# A nanobody against a nucleotidyl transferase domain

The starting design is a 114-residue nanobody that rests its CDR2 and adjoining framework against a largely helical face of a polymerase nucleotidyl transferase domain-containing protein.

Target sequence: MIKPKKIKVIIKRISEKIQREYRPQKIILFGSYAWGKPGRYSDIDLFIIKKTKARHIDRSIEIRKILTKENGMVGLDPIVYTPDETDHRLRIGDDFIRKIMAKGMVLYG

Starting nanobody: QVQLQESGGGLVQAGGSLRLSCAASGSDSDIDLMGWYRQAPGKQREFVAISTSNLTYSAGSVKGRFTISRDNAKNTVYLQMNSLEPEDTAVYYCNVLEGDDAYWGQGTQVTVSA

Backbone model:
């Protein structure tokens, strides 16, 4: 059985590559790797704040392209909002965004 | 039940500064998030800033002018408001999240005159 790589090393590499190639305002780790107990098939969940005019689907595609080999065998689930979209979700009291802000792990920003 | 006591509002001329405070009491557990929202007459409530154990985050409209800070020992959040503009005139509400429950203050009026 192949020893698994340390998840913390993978997450650090992912964060650094996103910082270099995407240049976001903030990267926050959430979900099981931030506040839960990750299972065998748990995704690395990233909330990324980036000023951009790209459509939502194109943002996720761009992040996945940047990280083609960096996540190893662990799934990746990026969510990218602009600052204005983030402000709006906080204004309306979005429980998902509030939890990310309260309990997520800030990787950058 | 969490109870919130807001203070620090008032009347100030454009370019001036105010510091809002919100003290939370009655909490049985850690308060995860404390923050500020505001509502101007005839407008929807607007997000201003939040502070958690992990981060602070401010709305784009106030970034660079307003600074949120928190004293966890006192369960008190502060909003330092600098370079105030007439458009900042609103009732400012404290908001806290304890577990899944949200609590709101009664609001404090901030009025910025030209």
């Amino acid at each position: 059985m192949i020893k698994p790589k340390k998840i913390k090393v993978i997450i650090k590499r992912i964060s650094e590559k996103i910082q270099r190639e995407y240049r976001p305002q903030k990267i926050i780790l959430f979900g099981s790797y931030a506040w839960g107990k990750p299972g065998r098939y748990s995704d690395i969940d990233l909330f990324i704040i980036k000023k951009t005019k790209a459509r939502h689907i194109d943002r996720s595609i761009e992040i996945r392209k940047i990280l083609t080999k960096e996540n190893g065998m662990v799934g990746l689930d990026p969510i990218v909002y602009t600052p204005d979209e983030t402000d709006h979700r906080l204004r309306i009291g979005d429980d998902f965004i509030r939890k990310i802000m309260a309990k997520g792990m800030v990787l950058y920003g | 039940q969490v109870q919130l006591q807001e203070s620090g509002g008032g009347l100030v001329q454009a370019g001036g500064s105010l510091r809002l405070s919100c003290a939370a009491s009655g909490s049985d557990s850690d308060i995860d998030l404390m923050g500020w929202y505001r509502q101007a007459p005839g407008k929807q409530r607007e997000f201003v800033a939040i502070s958690t154990s992990n981060l602070t985050y401010s709305a784009g409209s106030v970034k660079g002018r307003f600074t949120i800070s928190r004293d966890n020992a006192k369960n008190t959040v502060y909003l330092q408001m600098n370079s105030l503009e007439p458009e900042d005139t609103a009732v400012y509400y404290c908001n806290v999240l304890e577990g899944d429950d949200a609590y709101w203050g009664q609001g404090t009026q901030v009025t910025v005159s030209a």

All structures and binding effects described here are computed predictions, and none has been measured. Residues are numbered sequentially along each chain, not by an antibody scheme.

The binder's I50, L55 and Y57 gather around the target's M101, with I50 and Y57 also reaching its L90. The binder's T52 and N54 hydrogen bond to the target backbone at M101 and G104. From the framework, Y37 and F47 lie against the target's L90 and R91, while Q44 hydrogen bonds to that arginine and the G60 backbone to the target's D87. In CDR1, L33 touches the target's A102. Every edit below is made to the binder.

## CDR2 and the surface around the target's M101

In round 1, I50F/T56P/S58Y is predicted to impair binding relative to the starting design. The binder's I50 sits against the target's L90 and M101, whereas T56 and S58 only graze the target. A phenyl ring may be too bulky at position 50, or proline may distort the loop. The variant has no reliable pose, so the cause stays open.

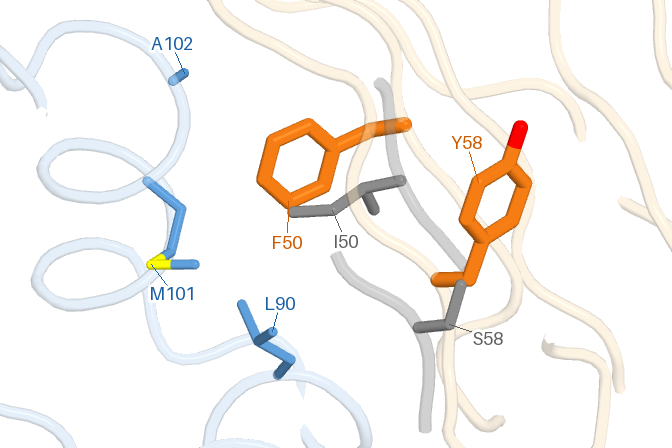
I50F and S58Y near the target's L90, M101 and A102, with old side chains gray, new ones orange and target residues blue. In every panel, a dashed line is a polar contact in that particular model; the text follows the consensus of the predictions, so the two can differ.

Round 2 brings S53K/Y57F/L97F, also predicted to impair binding. The binder's Y57 touches the target's I49, T86, L90 and M101 and hydrogen bonds to its D87; the other two positions make only glancing contact. Phenylalanine keeps the ring without the hydroxyl, but no dependable complex emerges to show which edit matters.

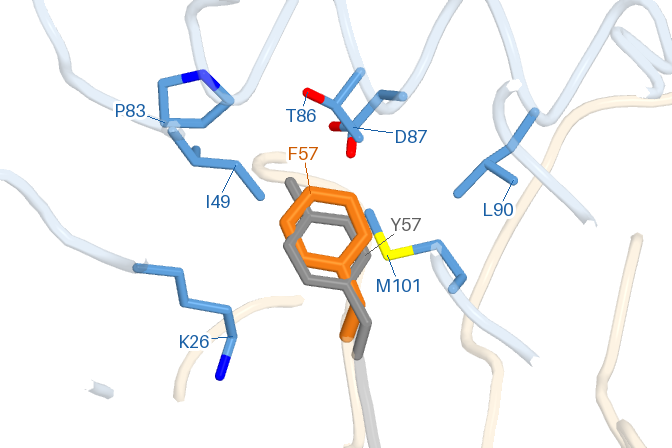
Y57F among the target's I49, T86, D87, L90 and M101.

T52L/Y57M/A59H, in round 3, is predicted to impair binding. Leucine cannot offer the side-chain hydroxyl that the binder's T52 has for bonding to the target's M101 backbone, and methionine trades the broad ring at 57 for a flexible chain. Either loss could contribute, although the variant's placement is uncertain.

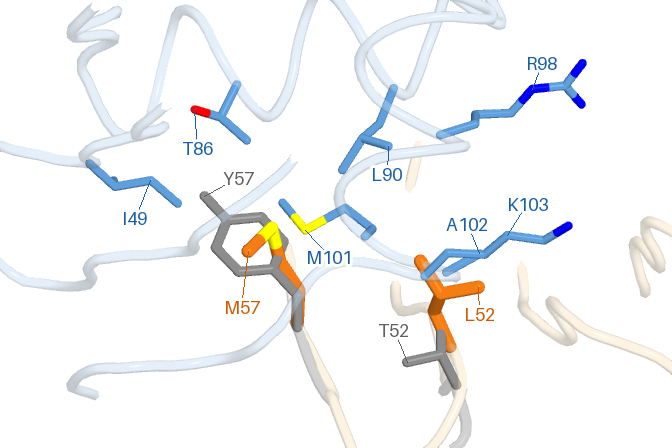
Y57M and T52L, overlaid on the earlier design's pose, near the target's L90, M101 and A102.

Binding is again predicted to be impaired in round 4, by I50Q/S53I/Y57H/A59I. Glutamine and histidine put polar groups where the binder covers the target's nonpolar L90 and M101, plausibly a poor match. The isoleucines replace residues that hardly meet the target, and no trustworthy pose results.

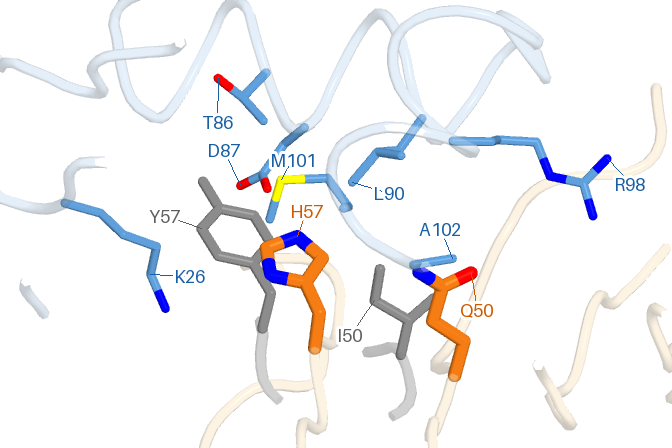
Y57H and I50Q beside the target's T86, L90 and M101.

## CDR1, CDR3 and the end of the target helix

Round 5 tests D32Q/N54W/A59K/L97W, which is predicted to impair binding. Of the four binder residues replaced, only N54 has a firm contact, its hydrogen bond to the target's G104 backbone. Tryptophan may be too large for that spot, but the model cannot place this variant with confidence. The starting design still stands.

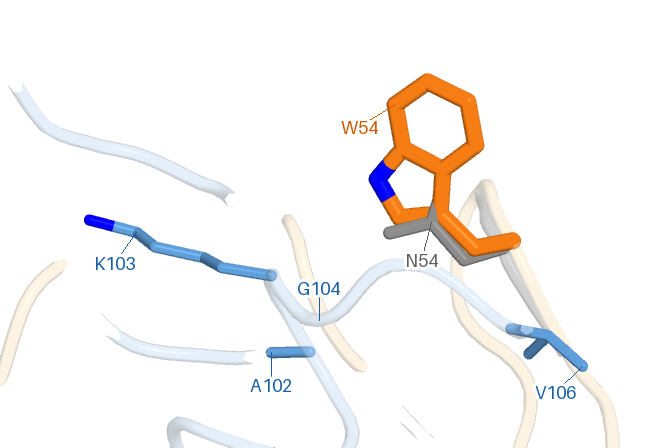
N54W near the target's A102, K103, G104 and V106.

In round 6, D32N/L97Y is predicted to improve binding greatly. The binder's D32 only brushed the target's A102 and K103, while N32 hydrogen bonds to the A102 backbone: an amide can donate a hydrogen bond where a carboxylate cannot. The binder's Y97 lies against the target's R98, which L97 scarcely reached, and aromatic rings are good partners for arginine.

The binder's L33 also shifts from the target's A102 to R98, its D100 gains a salt bridge to that arginine, and its Y37 leaves the target's R91. Enclosing R98 probably helps, though the two edits share the credit. Both are carried forward in what becomes the best design so far.

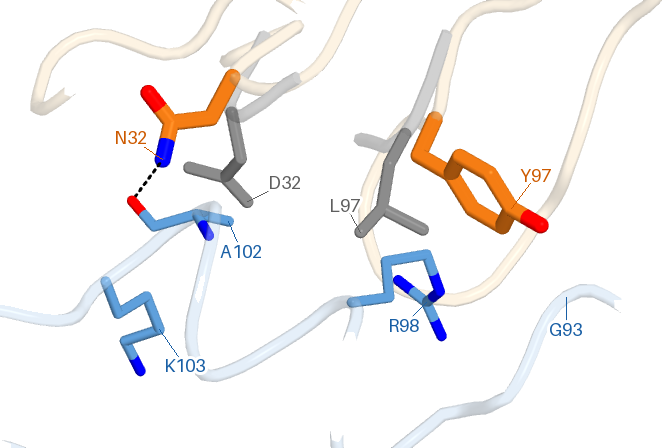
D32N and L97Y with the target's R98, A102 and K103.

L55S/Y97Q follows in round 7 and is predicted to impair binding severely. Serine removes most of the binder side chain that covers the target's M101 and V106, and glutamine removes the ring beside its R98. Nonpolar surface is given up in two places, and no credible pose remains.

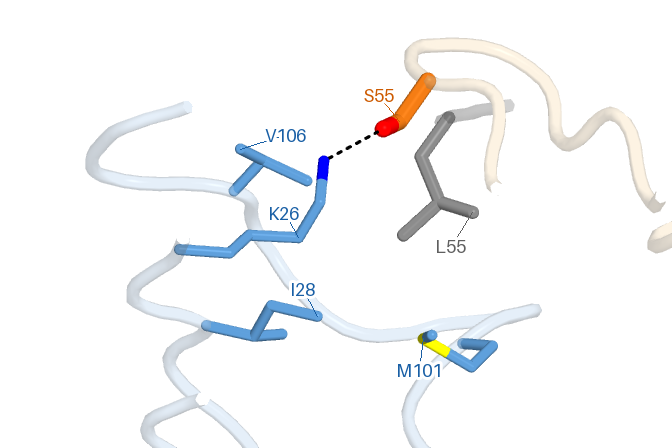
L55S near the target's K26, I28, M101 and V106.

For L33R/I50P/Y97F, round 8 predicts greatly impaired binding. The binder's L33 lies against the target's R98, so arginine there could bring like charges together, while proline at 50 could disrupt the strand facing the target's L90 and M101. Without a reliable pose, the milder loss of the Y97 hydroxyl cannot be judged.

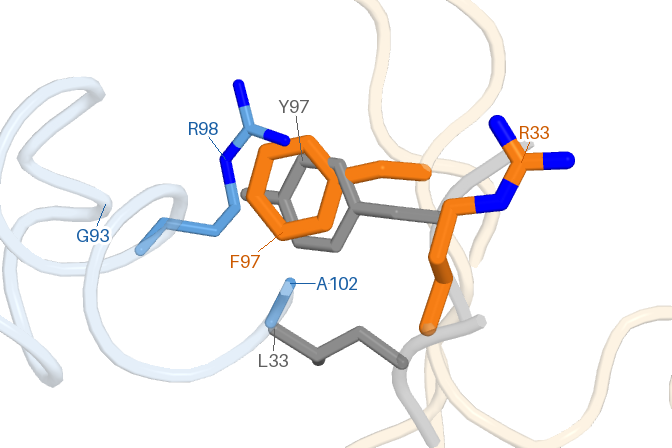
Y97F and L33R, overlaid on the earlier design's pose, near the target's R98 and A102.

Round 9, N54L/L55F/A59R/Y97W, is predicted to impair binding sharply. The binder's N54 by now hydrogen bonds to the target backbone at both A102 and G104, which a leucine side chain cannot do. The other three edits add bulk. The complex is too uncertain to separate lost bonds from crowding.

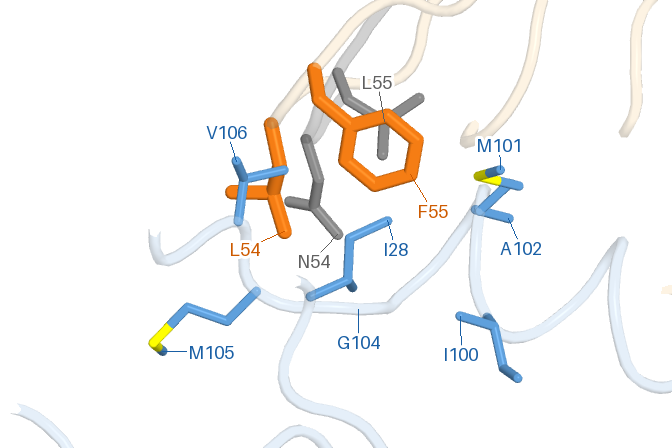
L55F and N54L beside the target's M101, A102, G104 and V106.

## Around the target's R98 and A102

With T56N/S58P/A102D, round 10 is predicted to improve binding. The binder's A102 had no lasting contact, but as aspartate it forms a salt bridge with the target's R98, taking over from the binder's D100. The binder's Y97 gains a hydrogen bond to the target's D95, while its Y57 loses the one to the target's D87, a bond that thus appears dispensable.

In the binder, N56 makes no steady contact and P58 only skims the target. The new charge pair is therefore the likeliest explanation, though an effect on loop shape is possible. All three edits join the best design so far.

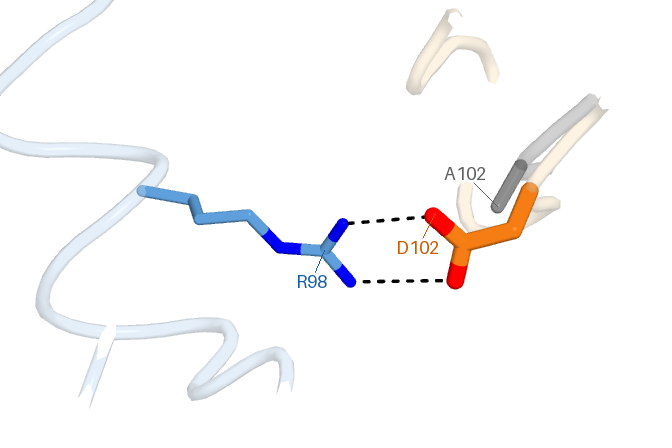
The binder's A102D beside the target's R98.

N54D/L55F/D102L is predicted to impair binding greatly in round 11. The binder's D54 touches the target's V106 but lacks both backbone hydrogen bonds of N54, and its L102 rests on the target's R98 without pairing with the charge. The binder's N32 and T52 lose their hydrogen bonds to the target backbone as well.

There are gains: the binder's F55 extends to the target's K26 and I28, and its Y57 bonds again to the target's D87. These apparently do not make up for the lost polar contacts.

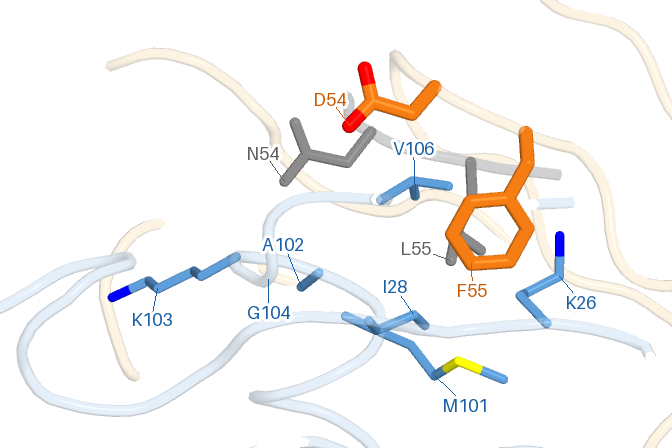
L55F and N54D with the target's K26, I28, M101, G104 and V106.

In round 12, T52H/Y97F is predicted to impair binding markedly, leaving no dependable pose. The binder's small T52 both touches the target's M101 and A102 and bonds to the M101 backbone, a fit that histidine may be too large to copy. Phenylalanine at 97 also forfeits the hydrogen bond to the target's D95.

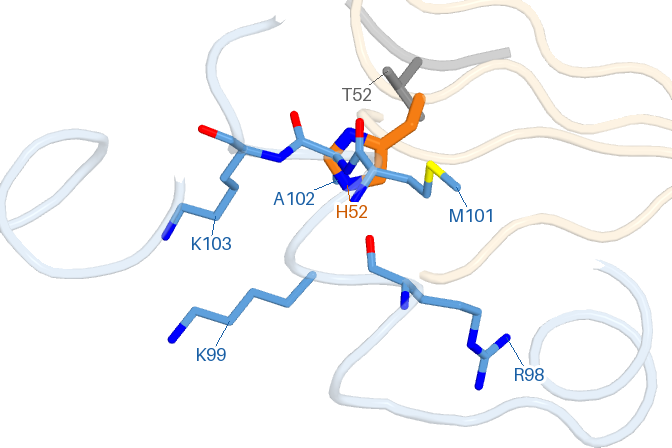
T52H, overlaid on the earlier design's pose, near the target's R98, M101 and A102.

Round 13 introduces D30N/N32D/L33I/E98D, predicted to improve binding. The binder's I33 touches both R98 and A102 on the target, where L33 reached only R98, so its branched shape may fit the helix better. The binder's positions 30 and 98 make no steady contact before or after.

Restoring the binder's D32 gives up the hydrogen bond to the target's A102, which suggests that this bond from round 6 is not essential. The contacts only partly explain the gain. All four edits pass into the best design so far.

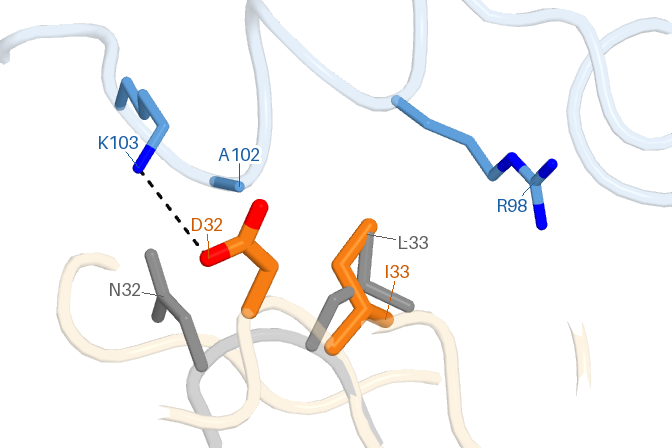
L33I and N32D near the target's R98, A102 and K103.

## The hydrophobic patch and its charged edge

I50T/Y57I/Y97P, in round 14, is predicted to impair binding severely. The binder's Y57 now spans the target's K26, I49, T86, L90 and M101, a reach that isoleucine is unlikely to match. Threonine makes position 50 smaller and more polar, and proline removes the aromatic ring beside the target's R98. The variant cannot be placed reliably.

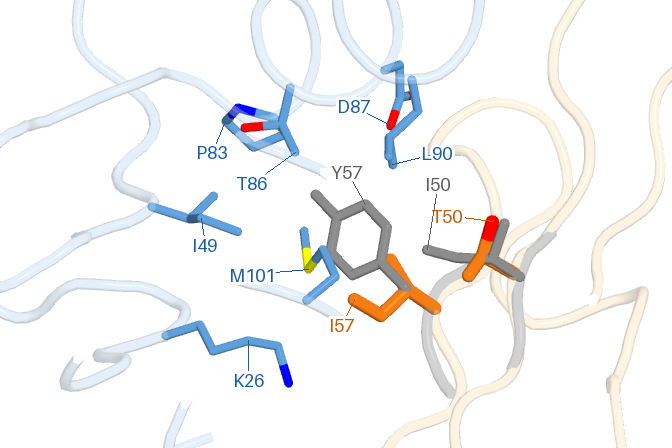
Y57I and I50T, overlaid on the earlier design's pose, near the target's I49, T86, L90 and M101.

Greatly impaired binding is also predicted for round 15, I33Y/I50R/T52Y. Three compact binder residues against the target helices all become large, and one brings a charge to the target's L90 and M101. Crowding and a buried charge are plausible causes, with no trustworthy structure to confirm them.

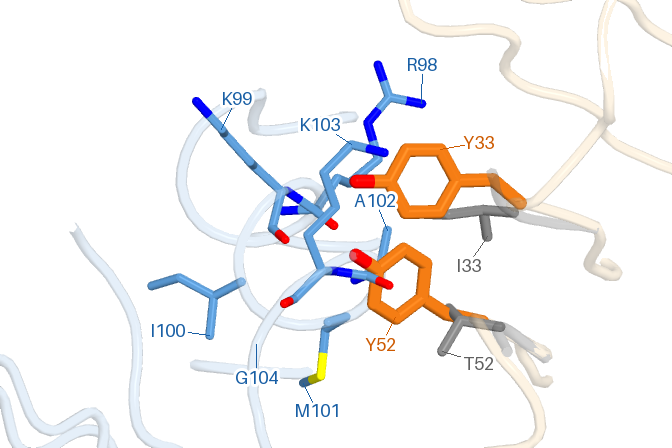
T52Y and I33Y, overlaid on the earlier design's pose, near the target's R98, M101 and A102.

Round 16, S29F/S53N/Y97L/D101V, is predicted to leave binding essentially unchanged. The binder's L97 still lies against the target's R98 but has no hydrogen bond to its D95, and the other new residues make no lasting contact. Tyrosine at 97 thus seems replaceable in this setting. The edits are not kept.

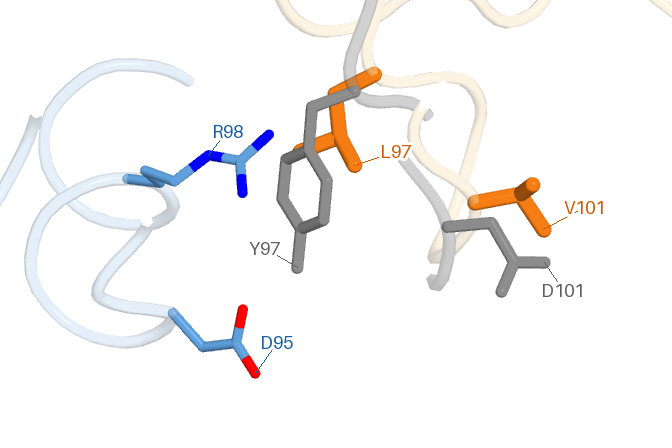
Y97L and D101V with the target's D95 and R98.

In round 17, D32T/I50L/Y57H/Y97R is predicted to impair binding greatly. The binder's L50 keeps the target's L90 but loses M101, H57 retains only M101 of the tyrosine's partners, and T32 has no steady contact. The binder's R97 forms a salt bridge with the target's D95, yet sits close to its like-charged R98.

New hydrogen bonds reach that target arginine from the binder's Y37 and N95. Thinner hydrophobic coverage and charge repulsion probably outweigh them.

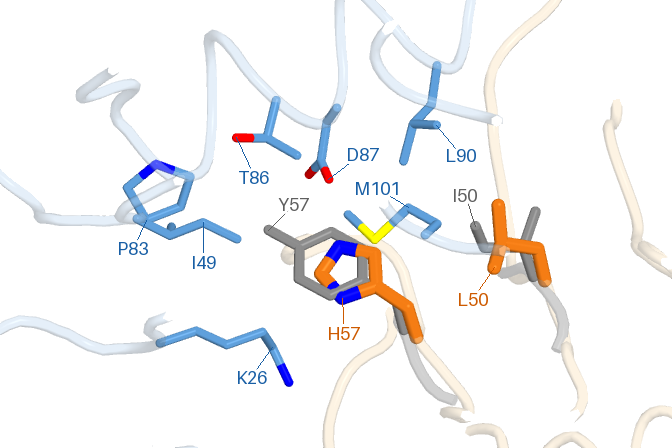
Y57H and I50L among the target's I49, T86, L90 and M101.

D28T/I33L/Y97L/D102S is predicted to impair binding sharply in round 18. The binder's L33 loses the target's A102, its S102 cannot keep the salt bridge to the target's R98, and its L97 loses the bond to the target's D95 and hardly reaches the arginine. The binder's position 28 stays out of contact.

Hydrogen bonds from the binder's Y37 and N95 to the target's R98 appear again without rescuing the design. Because Y97L was tolerated in round 16, the losses at 33 and 102, or their combination with it, are the likelier cause.

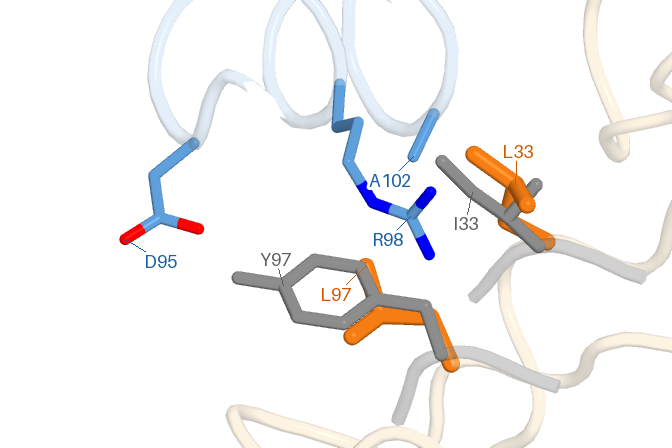
I33L and Y97L near the target's D95, R98 and A102.

## The resulting complex

The best design overall comes from round 13. It differs from the start by D30N/L33I/T56N/S58P/L97Y/E98D/A102D, has a confidently modelled interface and is predicted to bind far better.

Final nanobody: QVQLQESGGGLVQAGGSLRLSCAASGSDSNIDIMGWYRQAPGKQREFVAISTSNLNYPAGSVKGRFTISRDNAKNTVYLQMNSLEPEDTAVYYCNVYDGDDDYWGQGTQVTVSA

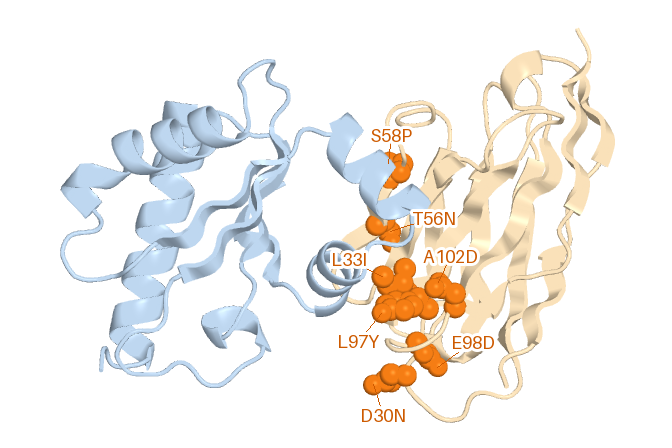
The whole final complex, with the target pale blue, the binder pale orange and side chains that differ from the start as orange spheres.

## What this target wants from a binder

The predictions favor broad nonpolar cover over the target's L90, M101 and V106, supplied by the binder's F47, I50, L55 and the wide ring of Y57. They favor small polar side chains, the binder's T52 and N54, for bonding to the target backbone at M101, A102 and G104. The framework's Y37 and G60 add hydrogen bonds to the target's L90 and D87.

The predicted gains gather around the target's R98. There the binder does best with a compact branched residue at 33, an acid at 102, and tyrosine at 97, where leucine can also serve.

The predictions argue against bulk at binder positions 52 and 54, polar residues at 50 and 55, loss of the tyrosine at 57, positive charge near the target's R98, and removal of the acid paired with it. Since the edits always came in groups, these preferences are inferences about individual positions, and none is established by a single substitution.